# Editing a minibinder against bacterial molybdopterin adenylyltransferase

Target sequence: MLRVGILTVSDRATAGVYEDRGGPAVRDFCEANLADHAGGWEPHSRVVPDEPPQIREAVLDLINEGCRLIIATGGTGPTARDVTPEAILPLLDKELPGFAEKMRADAWDEVPTAILARQACGVRGNALILTLPGSPKAIPQCLGAVWGAVPHCLKLIADNRPADV

Starting minibinder: SWRRINERLRERLADDPELLMLVGYLMFHADDPELDDIVDELDAELASDDPNEEAVDEYIDRLIEFAERYRREQQQ

Co-folded model of the target and the binder:
């Protein structure tokens, strides 16, 4: 059983102003790409505001629930309210900058402003953490760009000690 | 992919490259339901076998209006 943490970072979704569309986009991608995963998979979902303490708490809670893959969406742009990288980077044991580099490079051919994204990606314990832009259309493009490496990364870190809580 | 949408935006906004870049930024980074709905409708129309060009133009007008509104709000 692969537990996938799905974290939406959005002030407006947390406030109930509108329905979260980022989380469902991640879940749809996982259904299409983890259908053949041995032992199955299940989503563990959270929605939090653009506040670093709550982002960090949600990530740590998802790790405690046994999530091995955590996909956070939103808060990766360059504005003052975009704080997801600052919340996530201190949690990482090892940063894997190639994930963000590939996501931006693949998007660049169609959307030059993709280089303004500040995705933080890396490993904490036996969990792989990926952050993505908040746009529902950008989510499958970014995940698709890097998905070839994700199952192998999860296999390599499977015997790492779970993160201290 | 974004290709079909971006080809139409480049044609429509050839004389306003700053606005073209802003629309692209918003489509990739913003999590806004109004924007998401417009993008989804435009993508679906452009993916059809025989796109309705009047509908395409209307959706692009709505994208441009969204971006212009965003730009005015940032300047205040």
């Amino acid at each position: 059983m692969l537990r996938v943490g799905i974290l939406t970072v959005s002030d407006r979704a947390t406030a109930g102003v509108y329905e979260d569309r980022g989380g469902p986009a991640v879940r749809d991608f996982c259904e299409a790409n983890l259908a053949d995963h041995a032992g199955g998979w299940e989503p563990h979902s959270r929605v939090v505001p653009d506040e670093p303490p709550q982002i960090r708490e949600a990530v740590l809670d998802l790790i405690n629930e046994g999530c091995r893959l955590i996909i956070a969406t939103g808060g990766t742009g360059p504005t003052a309210r975009d704080v997801t990288p600052e919340a996530i980077l201190p949690l990482l044991d090892k940063e894997l900058p190639g994930f963000a580099e590939k996501m931006r490079a693949d998007a660049w051919d169609e959307v030059p402003t993709a280089i303004l994204a500040r995705q933080a990606c890396g490993v904490r314990g036996n969990a792989l953490i990926l952050t993505l832009p908040g746009s529902p259309k950008a989510i499958p493009q970014c995940l698709g760009a890097v998905w070839g490496a994700v199952p192998h990364c999860l296999k390599l870190i499977a015997d790492n000690r779970p993160a201290d809580v | 992919s974004w290709r079909r949408i971006n080809e139409r935006l480049r044609e429509r906004l050839a004389d306003d490259p700053e606005l073209l870049m802003l629309v692209g930024y918003l489509m990739f980074h913003a999590d806004d339901p109004e924007l998401d709905d417009i993008v989804d409708e435009l993508d679906a129309e452009l993916a059809s076998d025989d796109p309705n060009e009047e509908a395409v133009d209307e959706y692009i007008d709505r994208l441009i209006e969204f971006a212009e509104r965003y730009r005015r709000e940032q300047q205040q």

All structures and binding effects described here were predicted by computation, and none was measured.

## Trial 1: Asp31Glu/Asp37Glu

Two binder aspartates, in a loop and in helix 3, were lengthened. The starting design could not be placed reliably on the target, so neither had assignable contacts. The pair was predicted to be neutral. The pose remained uncertain, and the starting design stayed the baseline.

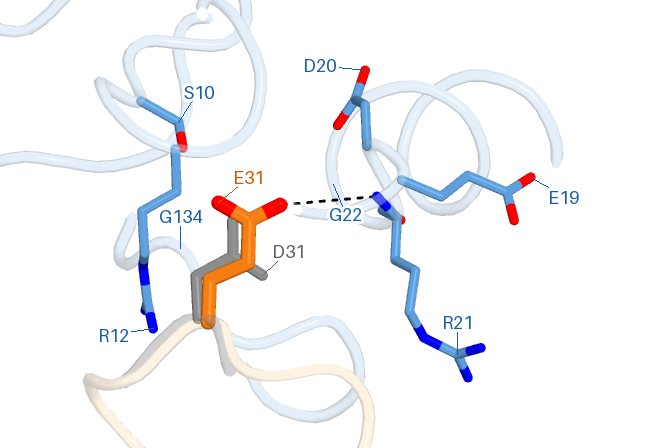
Asp31Glu near target Ser10, Arg12, Asp20 and Arg21, with the old side chain gray, the new one orange and target residues blue. Each close-up shows one of several predicted models, with close polar atoms joined by dashes; only those that persist from model to model count as bonds in the text.

## Trial 2: His29Phe/Asp32Glu

His29, in binder helix 2, and Asp32, in the following loop, likewise had no dependable contacts. Predicted affinity was higher with these edits, and the variant became the baseline. A defined pose emerged, with Phe29 against target Gly77, Leu116 and Ala117, and Glu32 salt-bridged to target Arg12. A nonpolar ring plausibly suited that greasy patch better than histidine, although either edit could have contributed.

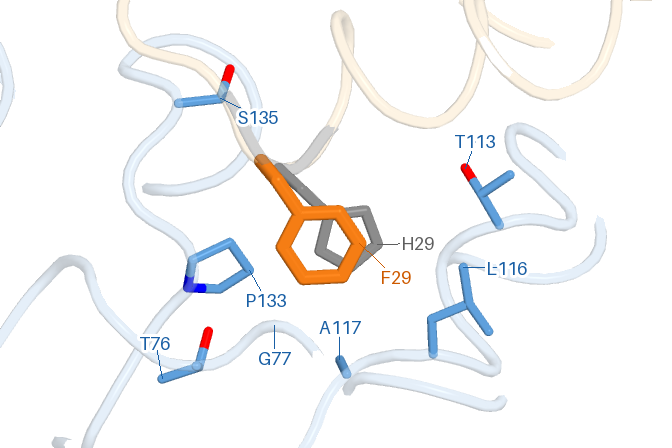
His29Phe beside target Gly77, Leu116 and Ala117.

## Trial 3: Phe28Val/Asp31Trp

Binder Phe28 lay among target Ala107, Ala114, Pro133, Ala138 and Cys142. Binder Asp31 touched target Tyr18 and Pro136 and paired with Arg21, but sat near the like-charged Asp20. The variant was expected to bind about as well as the baseline and was set aside.

Val28 reached target Val111 and Pro133 and hydrogen-bonded through its backbone to Ser135. Trp31 rested on target Ser10, while binder Asp37 picked up Arg21. Reduced packing at position 28 may have been offset by these rearrangements and by relief of the charge repulsion.

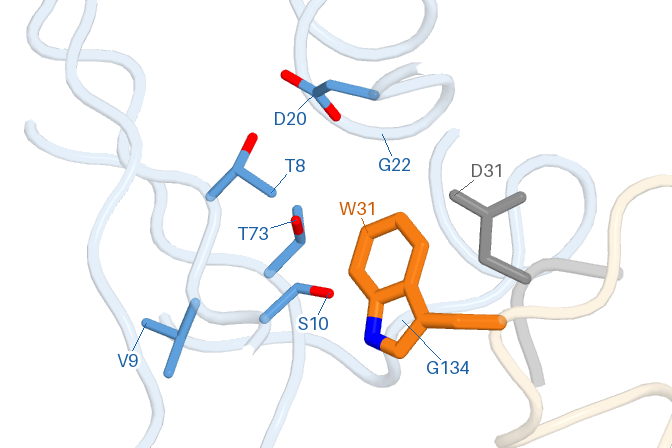
Asp31Trp near target Ser10, Asp20 and Gly134.

## Trial 4: Arg3Lys

Arg3, in binder helix 1, hydrogen-bonded to the backbone of target Asp109 and lay against Asp109 and Glu110. The edit was computed to make no appreciable difference and was not kept. Lys3 gave up those contacts but bonded to Glu110 through its own backbone. Either positive side chain probably suited this acidic edge.

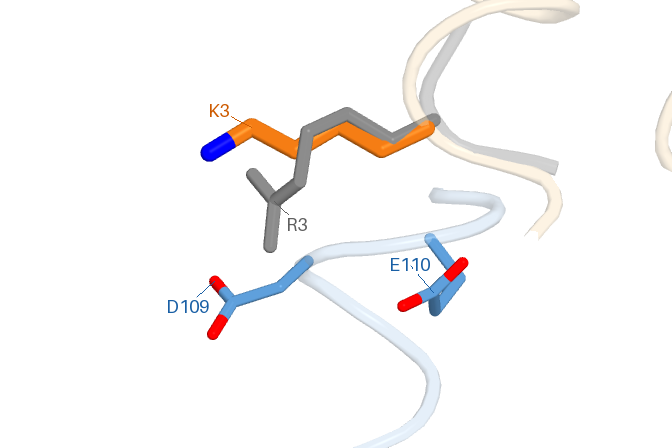
Arg3Lys beside target Asp109 and Glu110.

## Trial 5: Tyr25Arg/Phe29Arg

The backbone of binder Tyr25 bonded to target Thr113, and Phe29 covered target Gly77, Leu116 and Ala117. The double arginine variant was expected to be a much weaker binder and was dropped. It no longer had a reliable pose. Placing charge against a nonpolar patch was a likely cost, though the two edits were not separated.

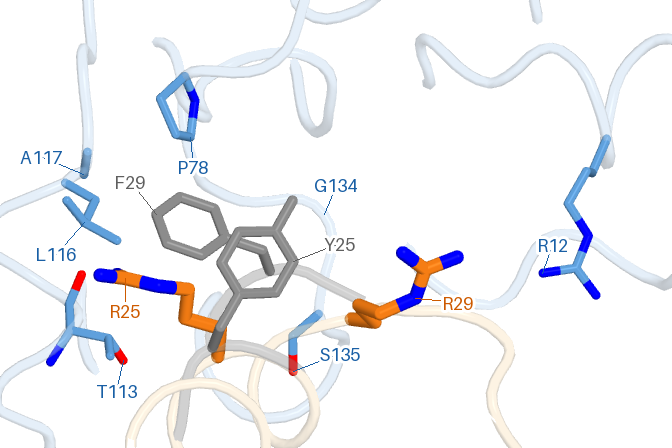
Tyr25Arg/Phe29Arg laid onto the baseline's pose, near target Thr113, Leu116 and Ala117.

## Trial 6: Ser1Asp/Asp36Leu

Binder Ser1 grazed target Glu110, while Asp36, in helix 3, touched target Lys137 and formed a salt bridge with Arg21. Predicted affinity was essentially unchanged, and the baseline stood. Asp1 only brushed target Lys137, and Leu36 leaned on Arg21 and Pro136. That packing, along with a new salt bridge from binder Arg3 to target Glu110, may have compensated for the lost charge pairing.

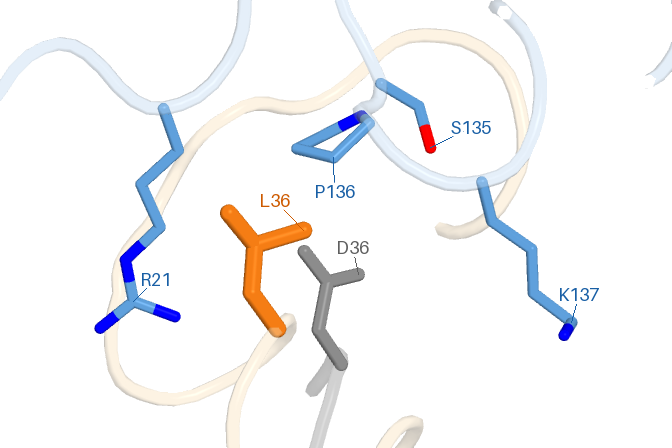
Asp36Leu near target Arg21, Pro136 and Lys137.

## Trial 7: Arg3Ile/Arg10Asp

Both edits fell in binder helix 1, where Arg3 engaged target Asp109 and Glu110 and Arg10 just reached target Pro112. Together they were predicted to be deleterious and were discarded. The model could no longer place the binder with confidence. Since lysine had been tolerated at position 3, losing positive charge near the target's acidic residues was a reasonable explanation, with the blame undivided between the edits.

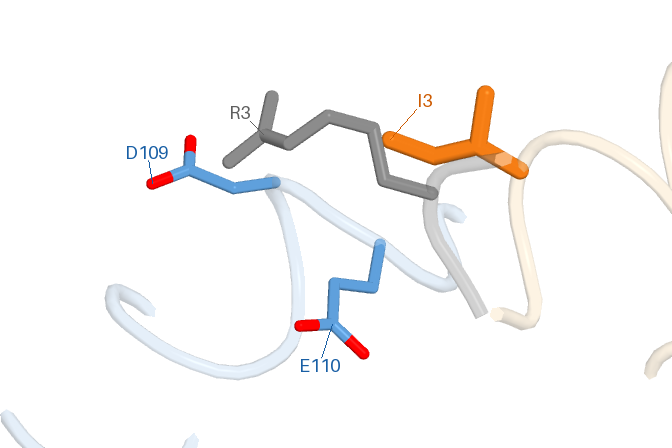
Arg3Ile beside target Asp109 and Glu110.

## Trial 8: Ala30Ser

Ala30, in the binder loop after helix 2, made only glancing contact with target Ser135 and Pro136. Adding a hydroxyl was computed to be strongly favorable, giving a new baseline.

Ser30 itself only skimmed target Gly134, Ser135 and Pro136, but its neighbors shifted. Binder Asp31 gained a hydrogen bond to target Ser10 and moved away from Asp20, giving up its Arg21 salt bridge. Binder Glu32 settled on target Tyr18, and binder Asn6 bonded to the backbone of target Glu110. The benefit therefore seemed indirect, perhaps a better-seated loop.

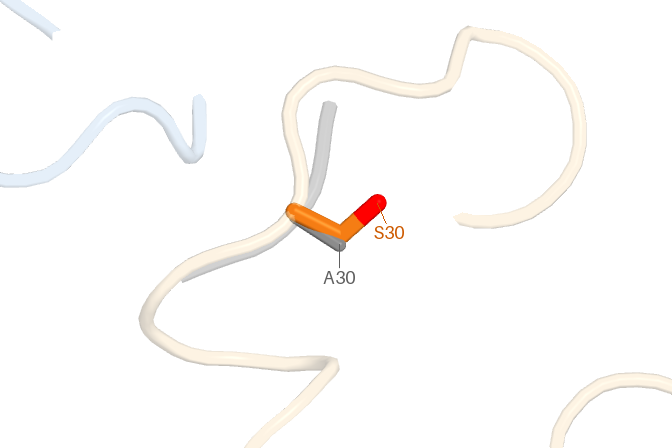
Ala30Ser, with no target residue close enough to be drawn.

## Trial 9: Phe28Ile/Asp36Tyr

Binder Phe28 now contacted target Ala107, Val111, Ala114, Pro133, Ala138 and Cys142, while Asp36 paired with target Arg21 and Lys137. These edits were expected to hurt considerably and were not retained.

Ile28 fell short of Ala107, Ala138 and Cys142, and Tyr36 kept its packing but could form no salt bridges. Both losses may have mattered. However, Val28 and Leu36 had each appeared in neutral variants of an earlier baseline, so neither loss alone was a sure explanation.

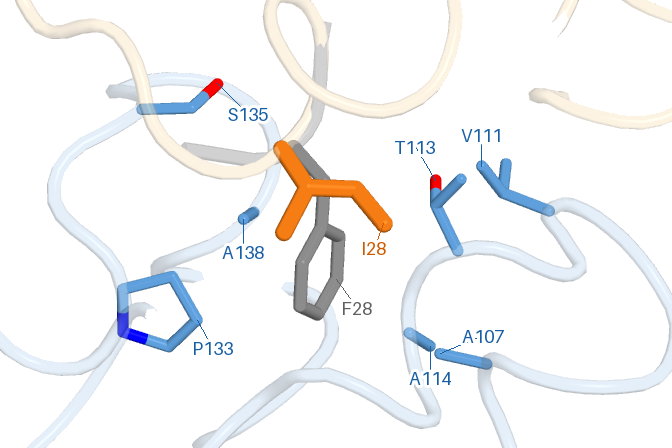
Phe28Ile among target Ala107, Val111, Ala114, Pro133 and Ala138.

## Trial 10: Met27Ser

Met27, in binder helix 2, engaged the target only through a backbone hydrogen bond to Ser135. With serine there, predicted affinity was far lower, so methionine stayed. The backbone bond survived, and local contacts did not explain the drop. Elsewhere, binder Trp2 left target Lys137 and Ala138, and binder Asp31 exchanged its bond with target Ser10 for proximity to Asp20. Methionine may have supported the binder's own fold, which serine, a poorer helix former, could have loosened.

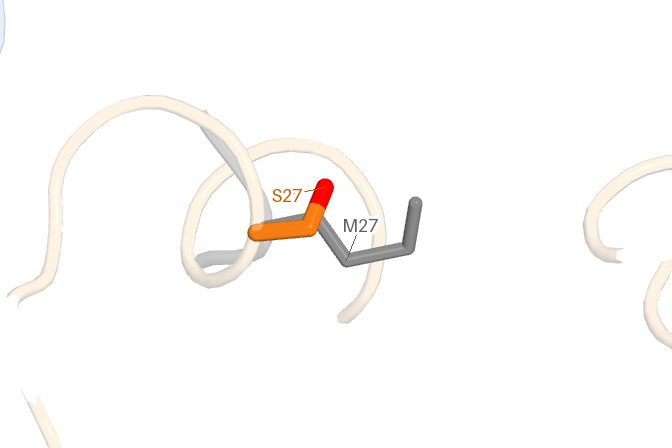
Met27Ser, with no target residue within drawing range.

## Trial 11: Trp2Phe/Gly24Leu

Binder Trp2 lay against target Val111, Lys137 and Ala138, and Gly24 offered only a backbone bond to target Thr113. This variant was expected to be a stronger binder and became the baseline. Phe2 kept the old contacts and added target Glu110 and Gln141. Leu24 preserved the backbone bond while covering target Val111 and Pro112. The smaller ring may have fitted more snugly, and leucine could have added both nonpolar burial and helix stability, but their shares were not resolved.

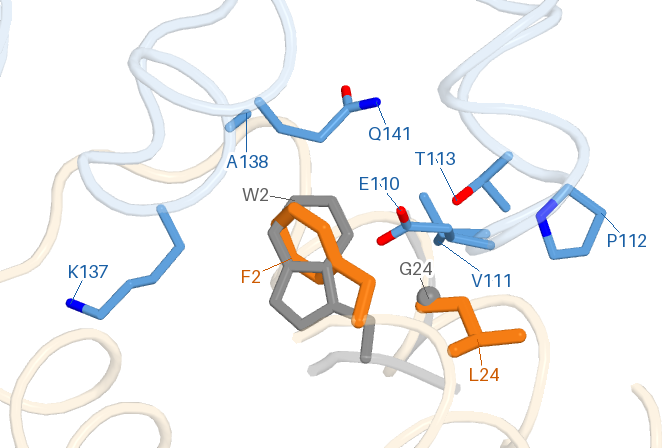
Trp2Phe/Gly24Leu near target Glu110, Val111, Pro112, Lys137 and Gln141.

## Trial 12: Arg10Ser/Leu24Ile/Pro33Lys

Binder Arg10 lightly touched target Pro112, Leu24 sat on Val111 and Pro112, and Pro33, in helix 3, rested on target Tyr18 and Arg21. The combination was computed to be highly unfavorable and was rejected.

Ser10 of the binder made no lasting contact. Ile24 still packed, but the backbone bonds from positions 24 and 25 to target Thr113 disappeared. Lys33 lost Tyr18 and brought positive charge beside Arg21. That repulsion and a disturbed helix 2 were both plausible causes.

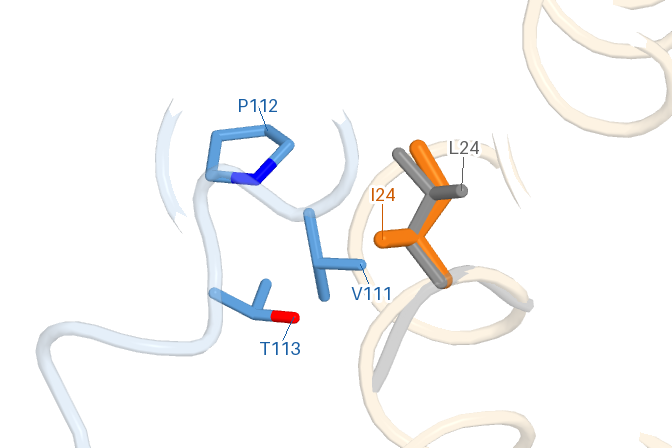
Leu24Ile beside target Val111, Pro112 and Thr113.

## Trial 13: Asn6Thr/Arg8Gln/Glu32Asp

Binder Asn6 bonded to the backbone of target Glu110, Arg8 had no persistent partner, and Glu32 touched target Tyr18 while pairing with Arg12. The set was predicted to be beneficial and was carried forward as the baseline.

Thr6 kept the hydrogen bond, Gln8 remained out of contact, and Asp32 held Tyr18 but lost the salt bridge. The contacts did not account for the gain, though they suggested that pairing with Arg12 was dispensable.

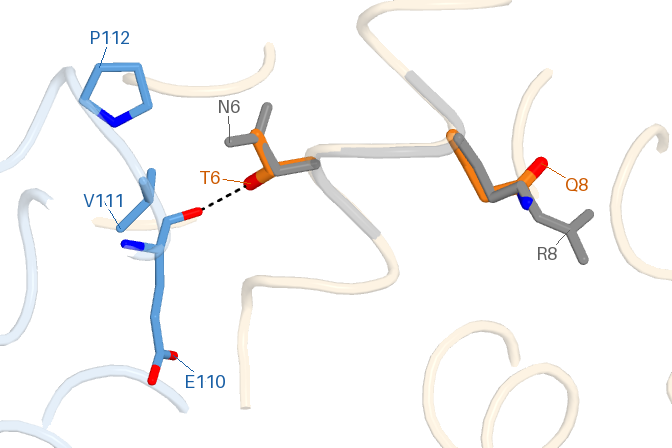
Asn6Thr/Arg8Gln, with target Glu110, Val111 and Pro112.

## Trial 14: Phe2Arg/Phe29Asp

Binder Phe2 contacted target Glu110, Val111, Lys137 and Ala138, and Phe29 still occupied the patch at target Leu116. Replacing both rings with charges was expected to hurt badly, and the baseline was kept. Arg2 retained only Val111 and the similarly charged Lys137. Asp29 lost the nonpolar contacts and lay near target Asp82. Lost burial and charge repulsion probably acted together.

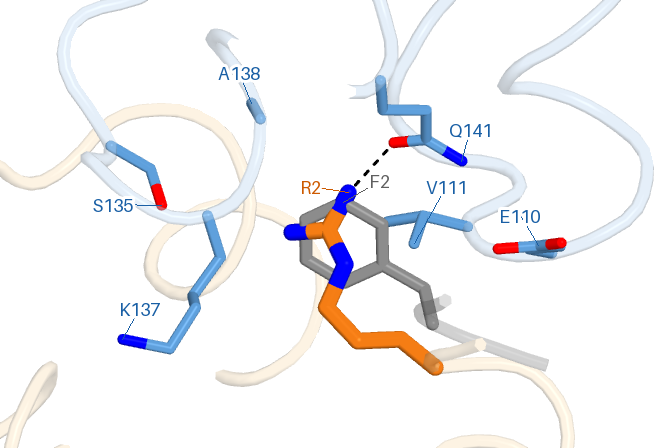
Phe2Arg near target Glu110, Val111, Lys137 and Ala138.

## Trial 15: Phe29Leu/Ser30Trp

Binder Phe29 lay on target Gly77, Leu116 and Ala117, with Ser30 at the fringe of target Gly134, Ser135 and Pro136. Predicted affinity fell sharply, and the edits were not adopted.

Leu29 kept the patch and added target Pro133, while Trp30 lay against target Arg12. Binder Asp31 again lost target Ser10 and approached Asp20, and binder Asp32 left target Tyr18. Displacement of the loop by the bulky tryptophan was a likely reason, although a cost from leucine could not be excluded.

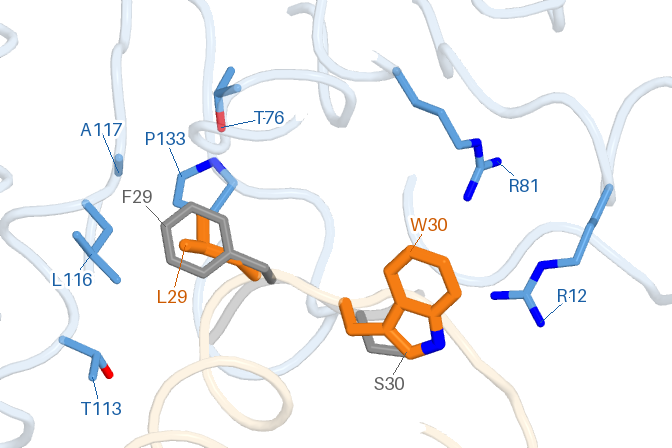
Phe29Leu/Ser30Trp near target Arg12, Leu116, Ala117 and Pro133.

## The resulting design and what the target favors

The best design came from trial 13. It carried Trp2Phe/Asn6Thr/Arg8Gln/Gly24Leu/His29Phe/Ala30Ser, with position 32 back at aspartate. Its interface was modelled confidently, and its predicted affinity was far higher than that of the start.

Final sequence: SFRRITEQLRERLADDPELLMLVLYLMFFSDDPELDDIVDELDAELASDDPNEEAVDEYIDRLIEFAERYRREQQQ

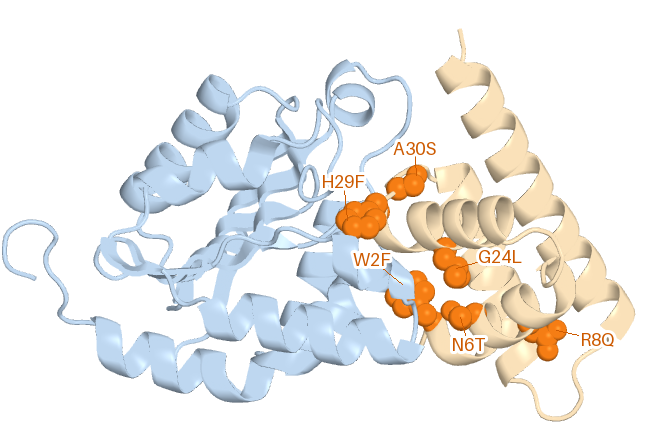
The final complex, with the target pale blue, the binder pale orange and side chains that differ from the start as orange spheres.

The predictions favored a nonpolar center: binder Phe28 among target Ala107, Ala114, Pro133 and Cys142, Phe29 on target Leu116 and Ala117, and Leu24 and Phe2 meeting at target Val111. Backbone bonds from binder helix 2 to target Thr113 and Ser135 accompanied this packing.

Around that center, they favored a positive residue at binder position 3 and a hydrogen-bond donor at 6, facing target Asp109 and Glu110. Binder Pro33 lay on target Tyr18, and acidic residues at 36, 37 and 43 met target Arg21 and Lys137. The clearest single-edit preferences were methionine over serine at 27 and serine over alanine at 30, both apparently helping binder Asp31 reach target Ser10 and avoid Asp20.

On evidence from combined edits, the predictions argued against charges at binder positions 2, 25 and 29, bulk at 30, lysine at 33, and removing the positive charges at 3 and 10.